Designing a minibinder against an FrmR family regulator

The surface this binder covers is almost entirely helical, a stretch of hydrophobic and aromatic side chains with arginines and glutamates alongside. It belongs to an FrmR family DNA-binding transcriptional regulator from Caldinitratiruptor microaerophilus.

Target sequence: MVNPATSPHKTRVDPETRKEIRHRLLRIAGQVQGLQRMLDEDRYCVDVLIQVEAAREGLRQVGRLLLRSHLETCVTDAVRRGDGPAAYDELIAILYKFCR

Starting minibinder, 94 residues: SEEDESLLKLLRVLIKAIDIAWTGGFIDEVVDEAEDLDEEEARGFIYRQVYDMVMENARKILSEEEIERLREVLDLFIMVVVNEALYRLKVRRQ

Co-folded model of the target and the binder:
Amino acid sequence: MVNPATSPHKTRVDPETRKEIRHRLLRIAGQVQGLQRMLDEDRYCVDVLIQVEAAREGLRQVGRLLLRSHLETCVTDAVRRGDGPAAYDELIAILYKFCR
Amino acid sequence: SEEDESLLKLLRVLIKAIDIAWTGGFIDEVVDEAEDLDEEEARGFIYRQVYDMVMENARKILSEEEIERLREVLDLFIMVVVNEALYRLKVRRQ
């Protein structure tokens, strides 16, 4: 848990990537609201599962954008500080998590 | 430093590969070709296609010595892309 006032900005997502992520998250929120309505209307099974899969795909795309942004931040910051070994370890740790 | 330069090259390799795989449609093309293969054949085919794409891009920028030193990161990244392709294949088969 990182506090922007007390931590380096290297963990922040650039403005353009943040905008894309927000657009995707807004679409996902609408999809989730749609799922709630389908359940309230006693409409489920295949139609509900299709919508669940659509929301999951959206979240996977958000994860991709965050991974790309973090790789850039991680390497760029480490090079600026002269701390290449720490950057390498960070890359391994993050990629390992995304292999699941 | 020499290590810093190699890490910047690695970043370029990874970013380019992400752009090829997702934005460029490479994952969808590989999944399209894998659709008619059984599960074991599809896994092998997908792994080979992703491996070749990543390593071909890596060799344009990194020396063989650099690739060996950075192999663990490259191997993990290949598996990230492979797992995304396998996920999409699984979704199509449902």

Every structure and binding outcome here is a computed prediction, and nothing has been measured. Each design is made from the best design so far and compared with it, and replacements carry forward only where I say so.

1. Trp22 to His and Leu76 to Phe. Trp22, in binder helix 1, rests on target Arg64, and Leu76, in helix 4, on target Ile92, Leu95 and Tyr96. Predicted binding drops sharply. No reliable complex emerges, so lost tryptophan surface or crowding by phenylalanine are only guesses.

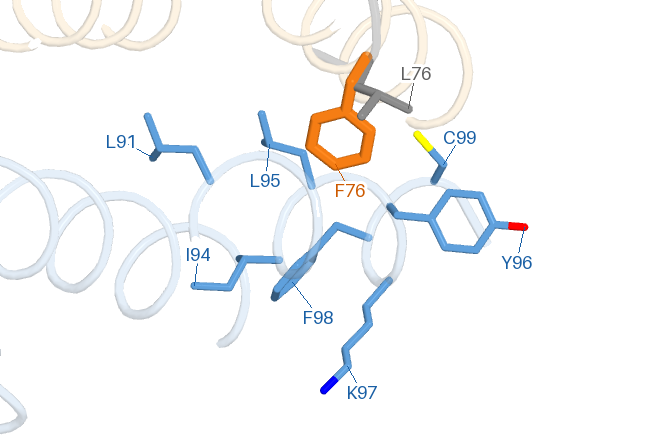
Leu76 to Phe is overlaid on the earlier design's pose, with the old side chain gray, the new one orange and target residues, including Leu95 and Tyr96, blue. The close-ups each come from a single predicted structure, whose polar contacts are dashed; some don't hold up in repeat predictions, and the text doesn't count them.

2. Leu11 to Trp changes a helix 1 residue lying against target Leu71, Glu72 and Val75. The design is expected to fall short of the starting binder. Its placement is uncertain, perhaps because the indole is too bulky here.

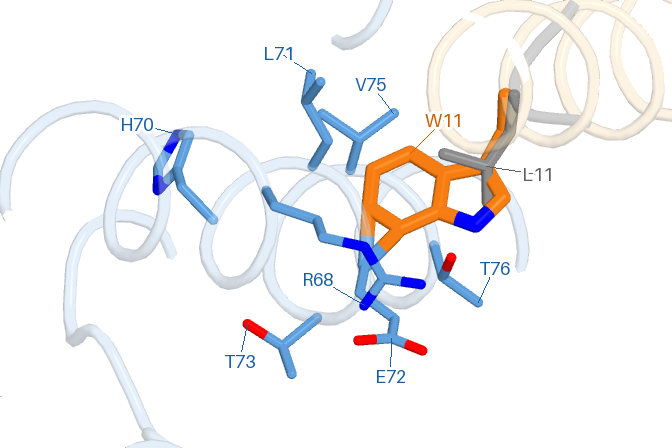
Leu11 to Trp, with target Leu71, Glu72 and Val75.

3. Ser6 to Glu, Ile15 to Met and Leu74 to Ile. Only Ile15 steadily touches the target, at Arg68 and Glu72. I'd call the set neutral for predicted binding. Binder Glu3 picks up target Gly84, but methionine keeps the same partners and the other two stay off the interface, which may explain the tie.

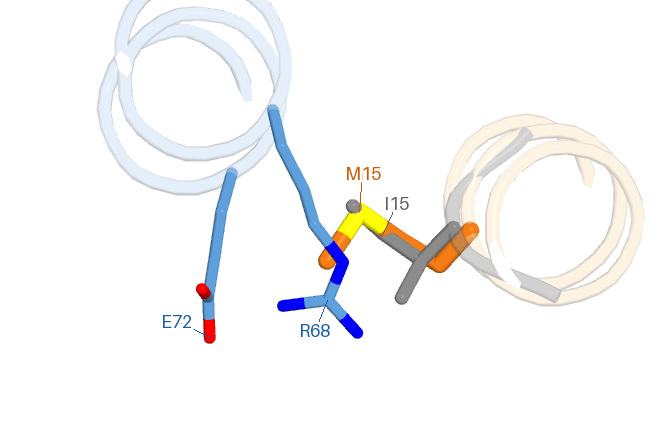
Ile15 to Met, with target Arg68 and Glu72.

4. Asp4 to Asn, early in helix 1, alters a contact with target Val79. Predicted binding rises sharply, and Asn4 carries forward. It still touches Val79, while binder Leu8 gains target Arg80, binder Tyr87 hydrogen-bonds to target Glu53, and binder Ile15 loses target Arg68. A neutral amide is probably easier to bury against valine than a carboxylate.

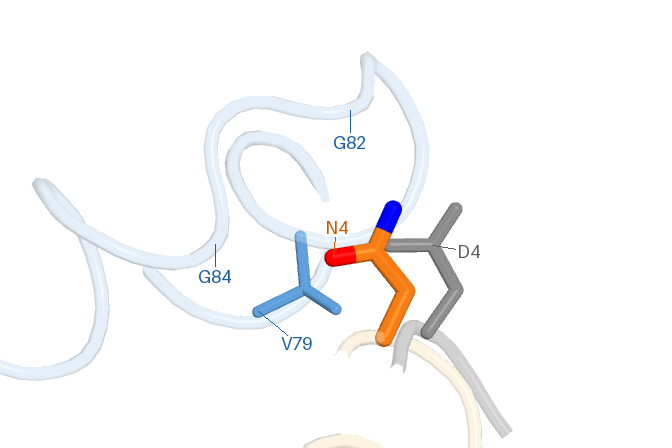
Asp4 to Asn, with target Val79, Gly82 and Gly84.

5. Leu10 to Ala trims a helix 1 side chain that only grazes target Leu91. Binding is expected to equal that of the best design so far. Alanine makes no steady contact and binder Leu14 settles against target Leu71, so Leu10 seems dispensable here.

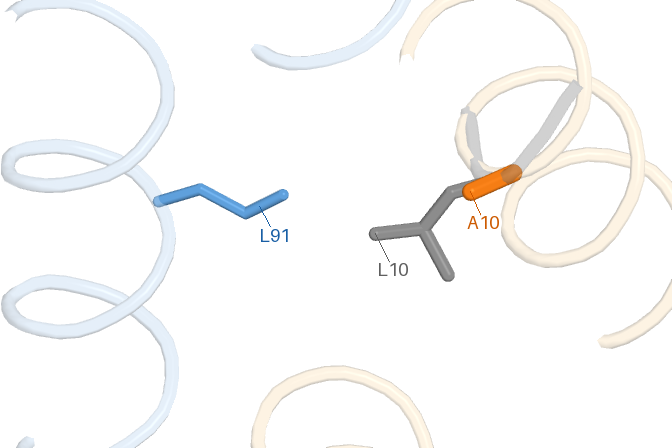
Leu10 to Ala, with target Leu91.

6. Leu14 to Ala and Ile15 to Val. In helix 1, Leu14 brushes target Leu71 and Leu91, and Ile15 sits on target Leu71 and Glu72. I'd call this a heavy loss for predicted binding. The binder finds no dependable position, possibly because shrinking both neighbours removes too much hydrophobic surface.

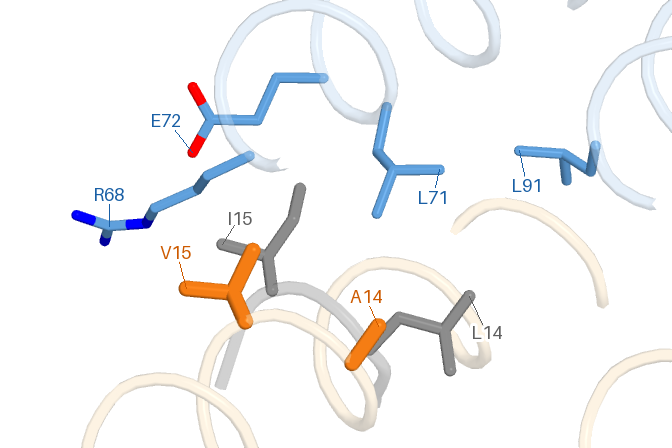
Leu14 to Ala and Ile15 to Val, with target Leu71, Glu72 and Leu91.

7. Trp22 to Asp and Val73 to Tyr. Trp22 covers target Arg64, while Val73, in helix 4, meets target Tyr88 and Ile92. Modelled binding falls steeply. With no trustworthy complex, I can't separate losing the indole from forcing a large ring into valine's space.

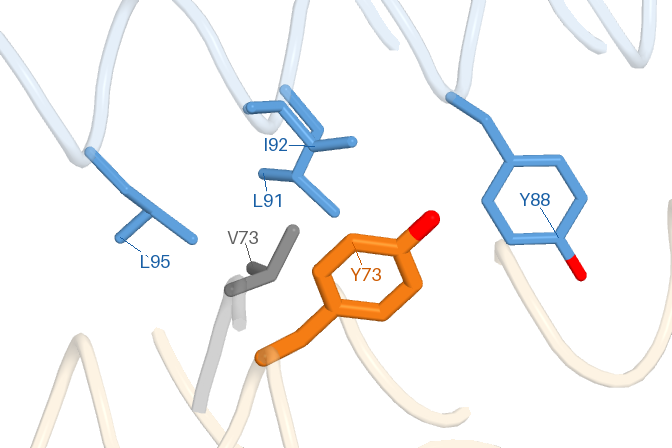
Val73 to Tyr, with target Tyr88 and Ile92.

8. Asn4 to Thr and Tyr87 to Phe. Asn4 touches target Val79, and Tyr87, in helix 4, lies on target Arg56 and Arg60 and hydrogen-bonds to Glu53. The design is expected to surpass the best so far, and both replacements stay. Thr4 keeps Val79, while Phe87 keeps the arginines and trades the hydrogen bond for contact with target Glu57. The tyrosine hydroxyl looks unnecessary, though either replacement could supply the gain.

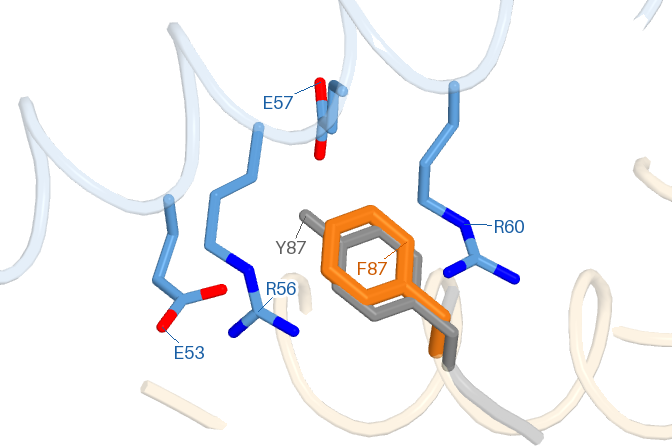
Tyr87 to Phe, with target Glu53, Arg56, Glu57 and Arg60.

9. Glu72 to Gln neutralizes a binder helix 4 residue resting on target Ile92. I'd call it a draw for predicted binding. Glutamine holds that contact, suggesting that the charge matters little.

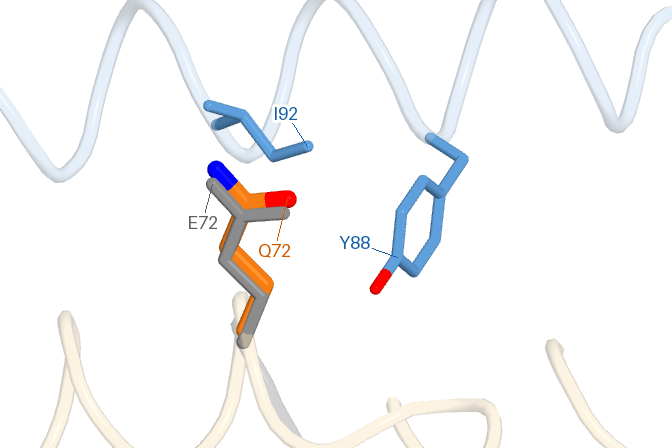
Binder Glu72 to Gln, with target Tyr88 and Ile92.

10. Asp19 to Met replaces the helix 1 residue that forms a salt bridge with target Arg68. Computed binding goes far down. No convincing complex forms, plausibly because methionine cannot pair with the arginine's charge.

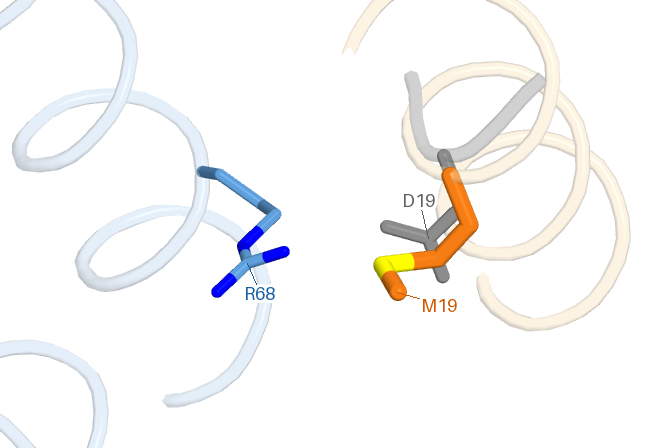
Asp19 to Met, with target Arg68.

11. Leu70 to Glu changes a helix 4 contact with target Tyr88. Binding is expected to fall far short of the best design so far. Glutamate hardly reaches the ring, which probably needs a nonpolar cover.

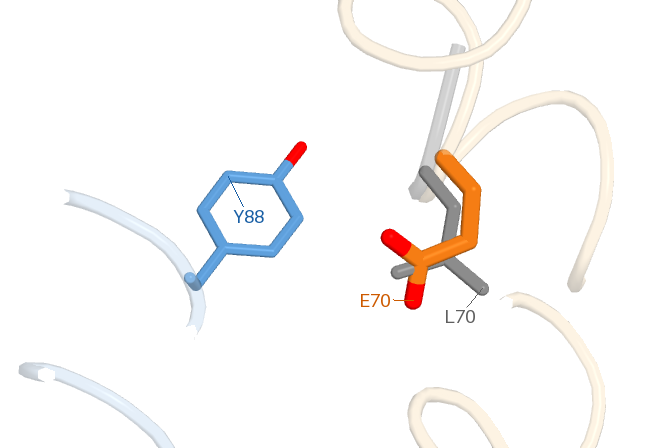
Leu70 to Glu, with target Tyr88.

12. Leu8 to Val shortens a helix 1 side chain lying on target Val79 and Arg80. I'd call it a loser for predicted binding. Valine only skims target Val75, Ala78 and Val79, and binder Thr4 slips from Val79 to Ala78, so leucine's reach seems to help seat the helix.

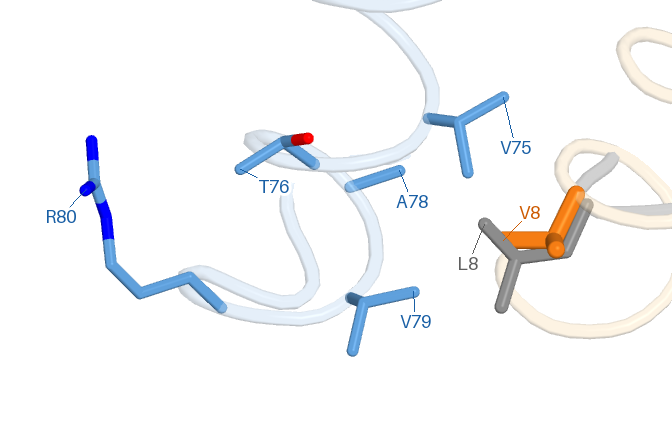
Leu8 to Val, with target Val75, Ala78, Val79 and Arg80.

13. Trp22 to Tyr and Val91 to Arg. Trp22 lies on target Arg64, and Val91, late in helix 4, grazes target Glu53 and Glu57. Predicted binding goes down. Tyr22 keeps Arg64 and Arg91 forms a salt bridge with Glu57, but binder Leu14, Ile15 and Phe87 lose target Leu91, Arg68 and Glu57, respectively. That looser packing may outweigh the new bridge.

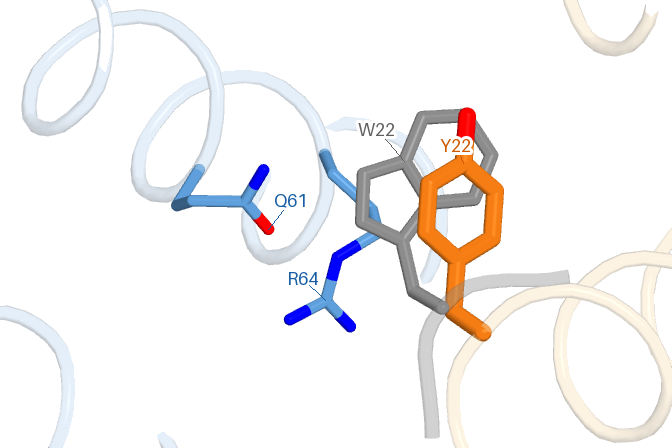
Trp22 to Tyr, with target Gln61 and Arg64.

14. Leu11 to Ile, Leu70 to Phe and Val91 to Arg. Leu11 now touches target Val75 and Thr76, Leu70 meets target Tyr88, and Val91 brushes target Glu53 and Glu57. The design is expected to bind better than the best so far, and all three carry forward. Ile11 contacts target Leu71, Val75 and Val79, Phe70 keeps Tyr88, and Arg91 lies along target Glu53 and Ala54 while bridging to Glu57. Hydrophobic fit, aromatic contact and charge pairing could each contribute.

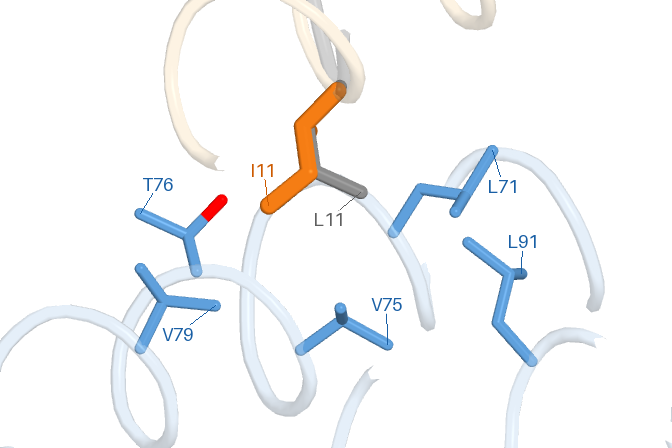
Leu11 to Ile, with target Leu71, Val75, Thr76 and Val79.

15. Val73 to Ala and Glu84 to Tyr. In helix 4, Val73 sits against target Tyr88 and Leu91, and Glu84 pairs with target Arg60. I'd call this a loss for predicted binding. Ala73 keeps Tyr88, adding a backbone hydrogen bond, but loses Leu91. Tyr84 rests on Arg60 and hydrogen-bonds to target Gln61. These gains apparently don't repay the lost packing and charge pair.

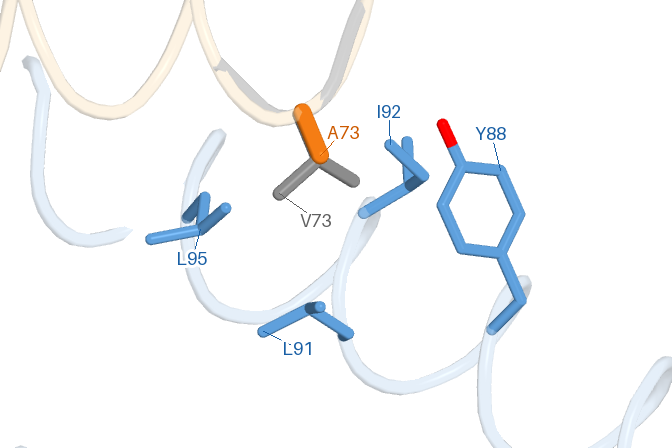
Val73 to Ala, with target Tyr88 and Leu91.

16. Thr4 to Ile and Phe70 to Ile alter contacts with target Val79 and Tyr88, respectively. Modelled binding is much weaker. Ile4 shifts to target Gly82, while Ile70 stays on Tyr88. The cause could be that shift, the missing aromatic ring or both.

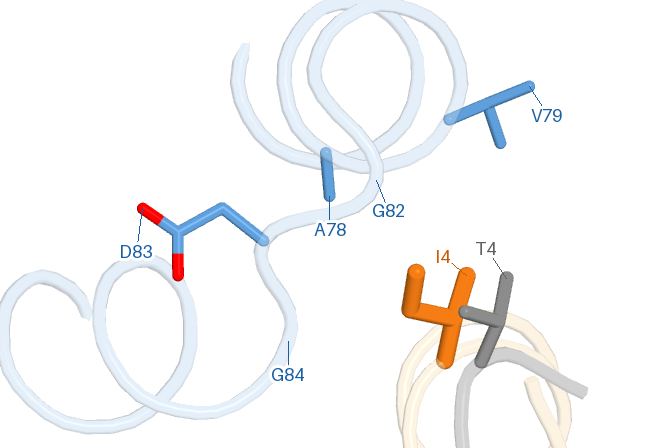
Thr4 to Ile, with target Val79 and Gly82.

17. Met79 to Phe, Val80 to Ile and Glu84 to Leu, all in helix 4. Met79 skims target Cys99, Val80 touches target Phe98 and Cys99, and Glu84 pairs with target Arg60. Binding is expected to trail the best design so far by a wide margin. Phe79 and Ile80 both contact Cys99, but Leu84 leaves the interface and binder Asn83 loses its hydrogen bond to the Cys99 backbone. Added bulk may compound the loss of the salt bridge.

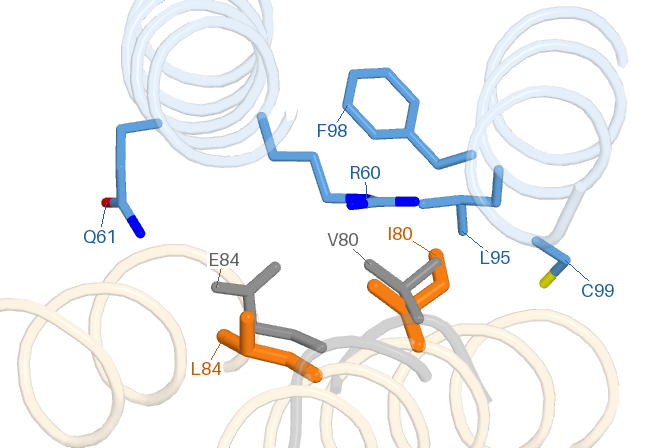
Val80 to Ile and Glu84 to Leu, with target Arg60, Leu95, Phe98 and Cys99.

18. Leu14 to Pro and Leu76 to Phe. Leu14 touches target Leu71, and Leu76 nestles among target Ile92, Leu95 and Tyr96. I'd call the pair a big loser for predicted binding. There is no reliable complex to inspect, but proline may disrupt helix 1 and phenylalanine may overfill its site.

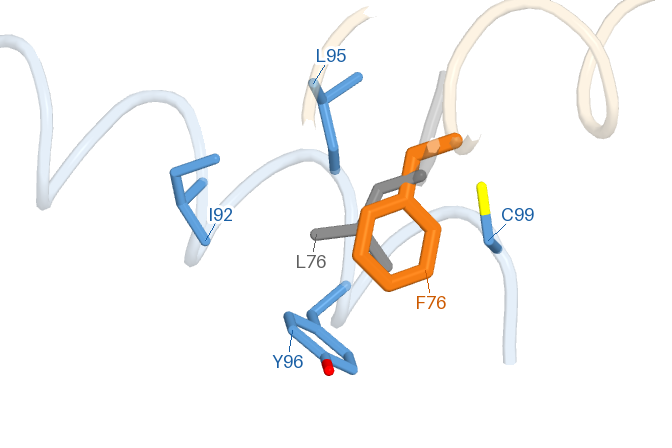
Leu76 to Phe, with target Ile92, Leu95 and Tyr96.

19. Thr4 to Asp and Phe87 to Arg. Thr4 meets target Val79, and Phe87 covers target Arg56, Glu57 and Arg60. Predicted binding declines. Asp4 still touches Val79, while Arg87 brings positive charge close to Arg60, which loses its salt bridge with binder Glu84. Both new charges look poorly placed.

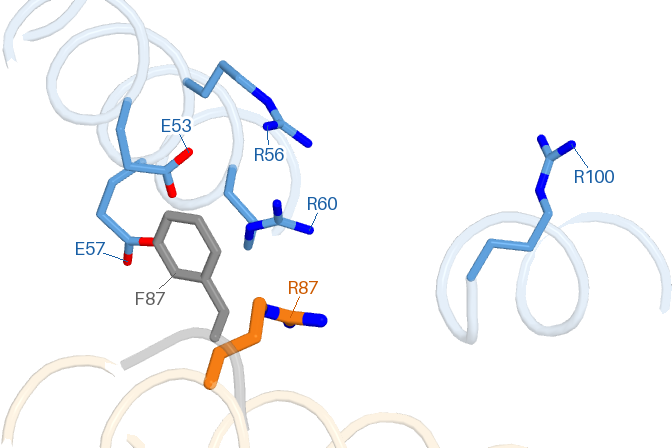
Phe87 to Arg, with target Arg56, Glu57 and Arg60.

The best overall is design 14, predicted to bind far better than the start through a confidently modelled interface. Its net replacements are Asp4 to Thr, Leu11 to Ile, Leu70 to Phe, Tyr87 to Phe and Val91 to Arg.

Final sequence: SEETESLLKLIRVLIKAIDIAWTGGFIDEVVDEAEDLDEEEARGFIYRQVYDMVMENARKILSEEEIERFREVLDLFIMVVVNEALFRLKRRRQ

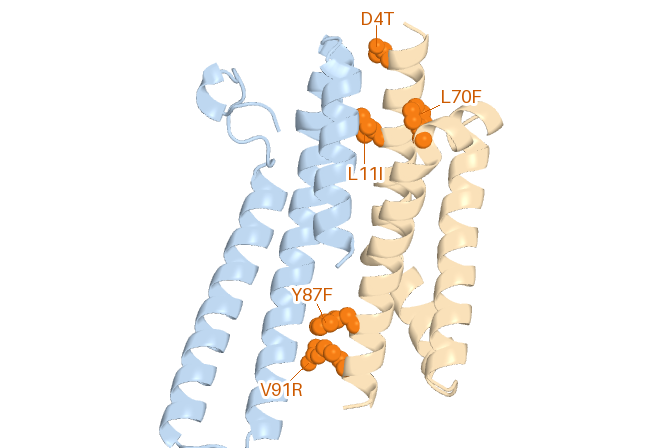
The final complex, with the target pale blue, the binder pale orange and side chains that differ from the start as orange spheres.

On binder helix 1, the predictions favor a small, neutral polar residue at position 4 beside target Val79, leucine's reach at 8, and medium aliphatic side chains at 11, 14 and 15 around target Leu71. They also favor keeping Asp19 opposite target Arg68 and, less certainly, Trp22 over target Arg64.

On helix 4, they favor phenylalanine or leucine at 70 against target Tyr88, with Val73, Leu76 and Val80 along the target's hydrophobic stretch from Tyr88 to Cys99. The charged patch appears to suit binder Glu84 opposite target Arg60, an aromatic ring at 87, and Arg91 opposite target Glu57, though most helix 4 evidence comes from combined replacements.

The predictions argue against acids at binder positions 4 and 70, tryptophan at 11 and giving up the Asp19 salt bridge. More tentatively, they disfavor proline in helix 1, large rings at 73 or 76, losing the acid at 84 and a positive charge at 87.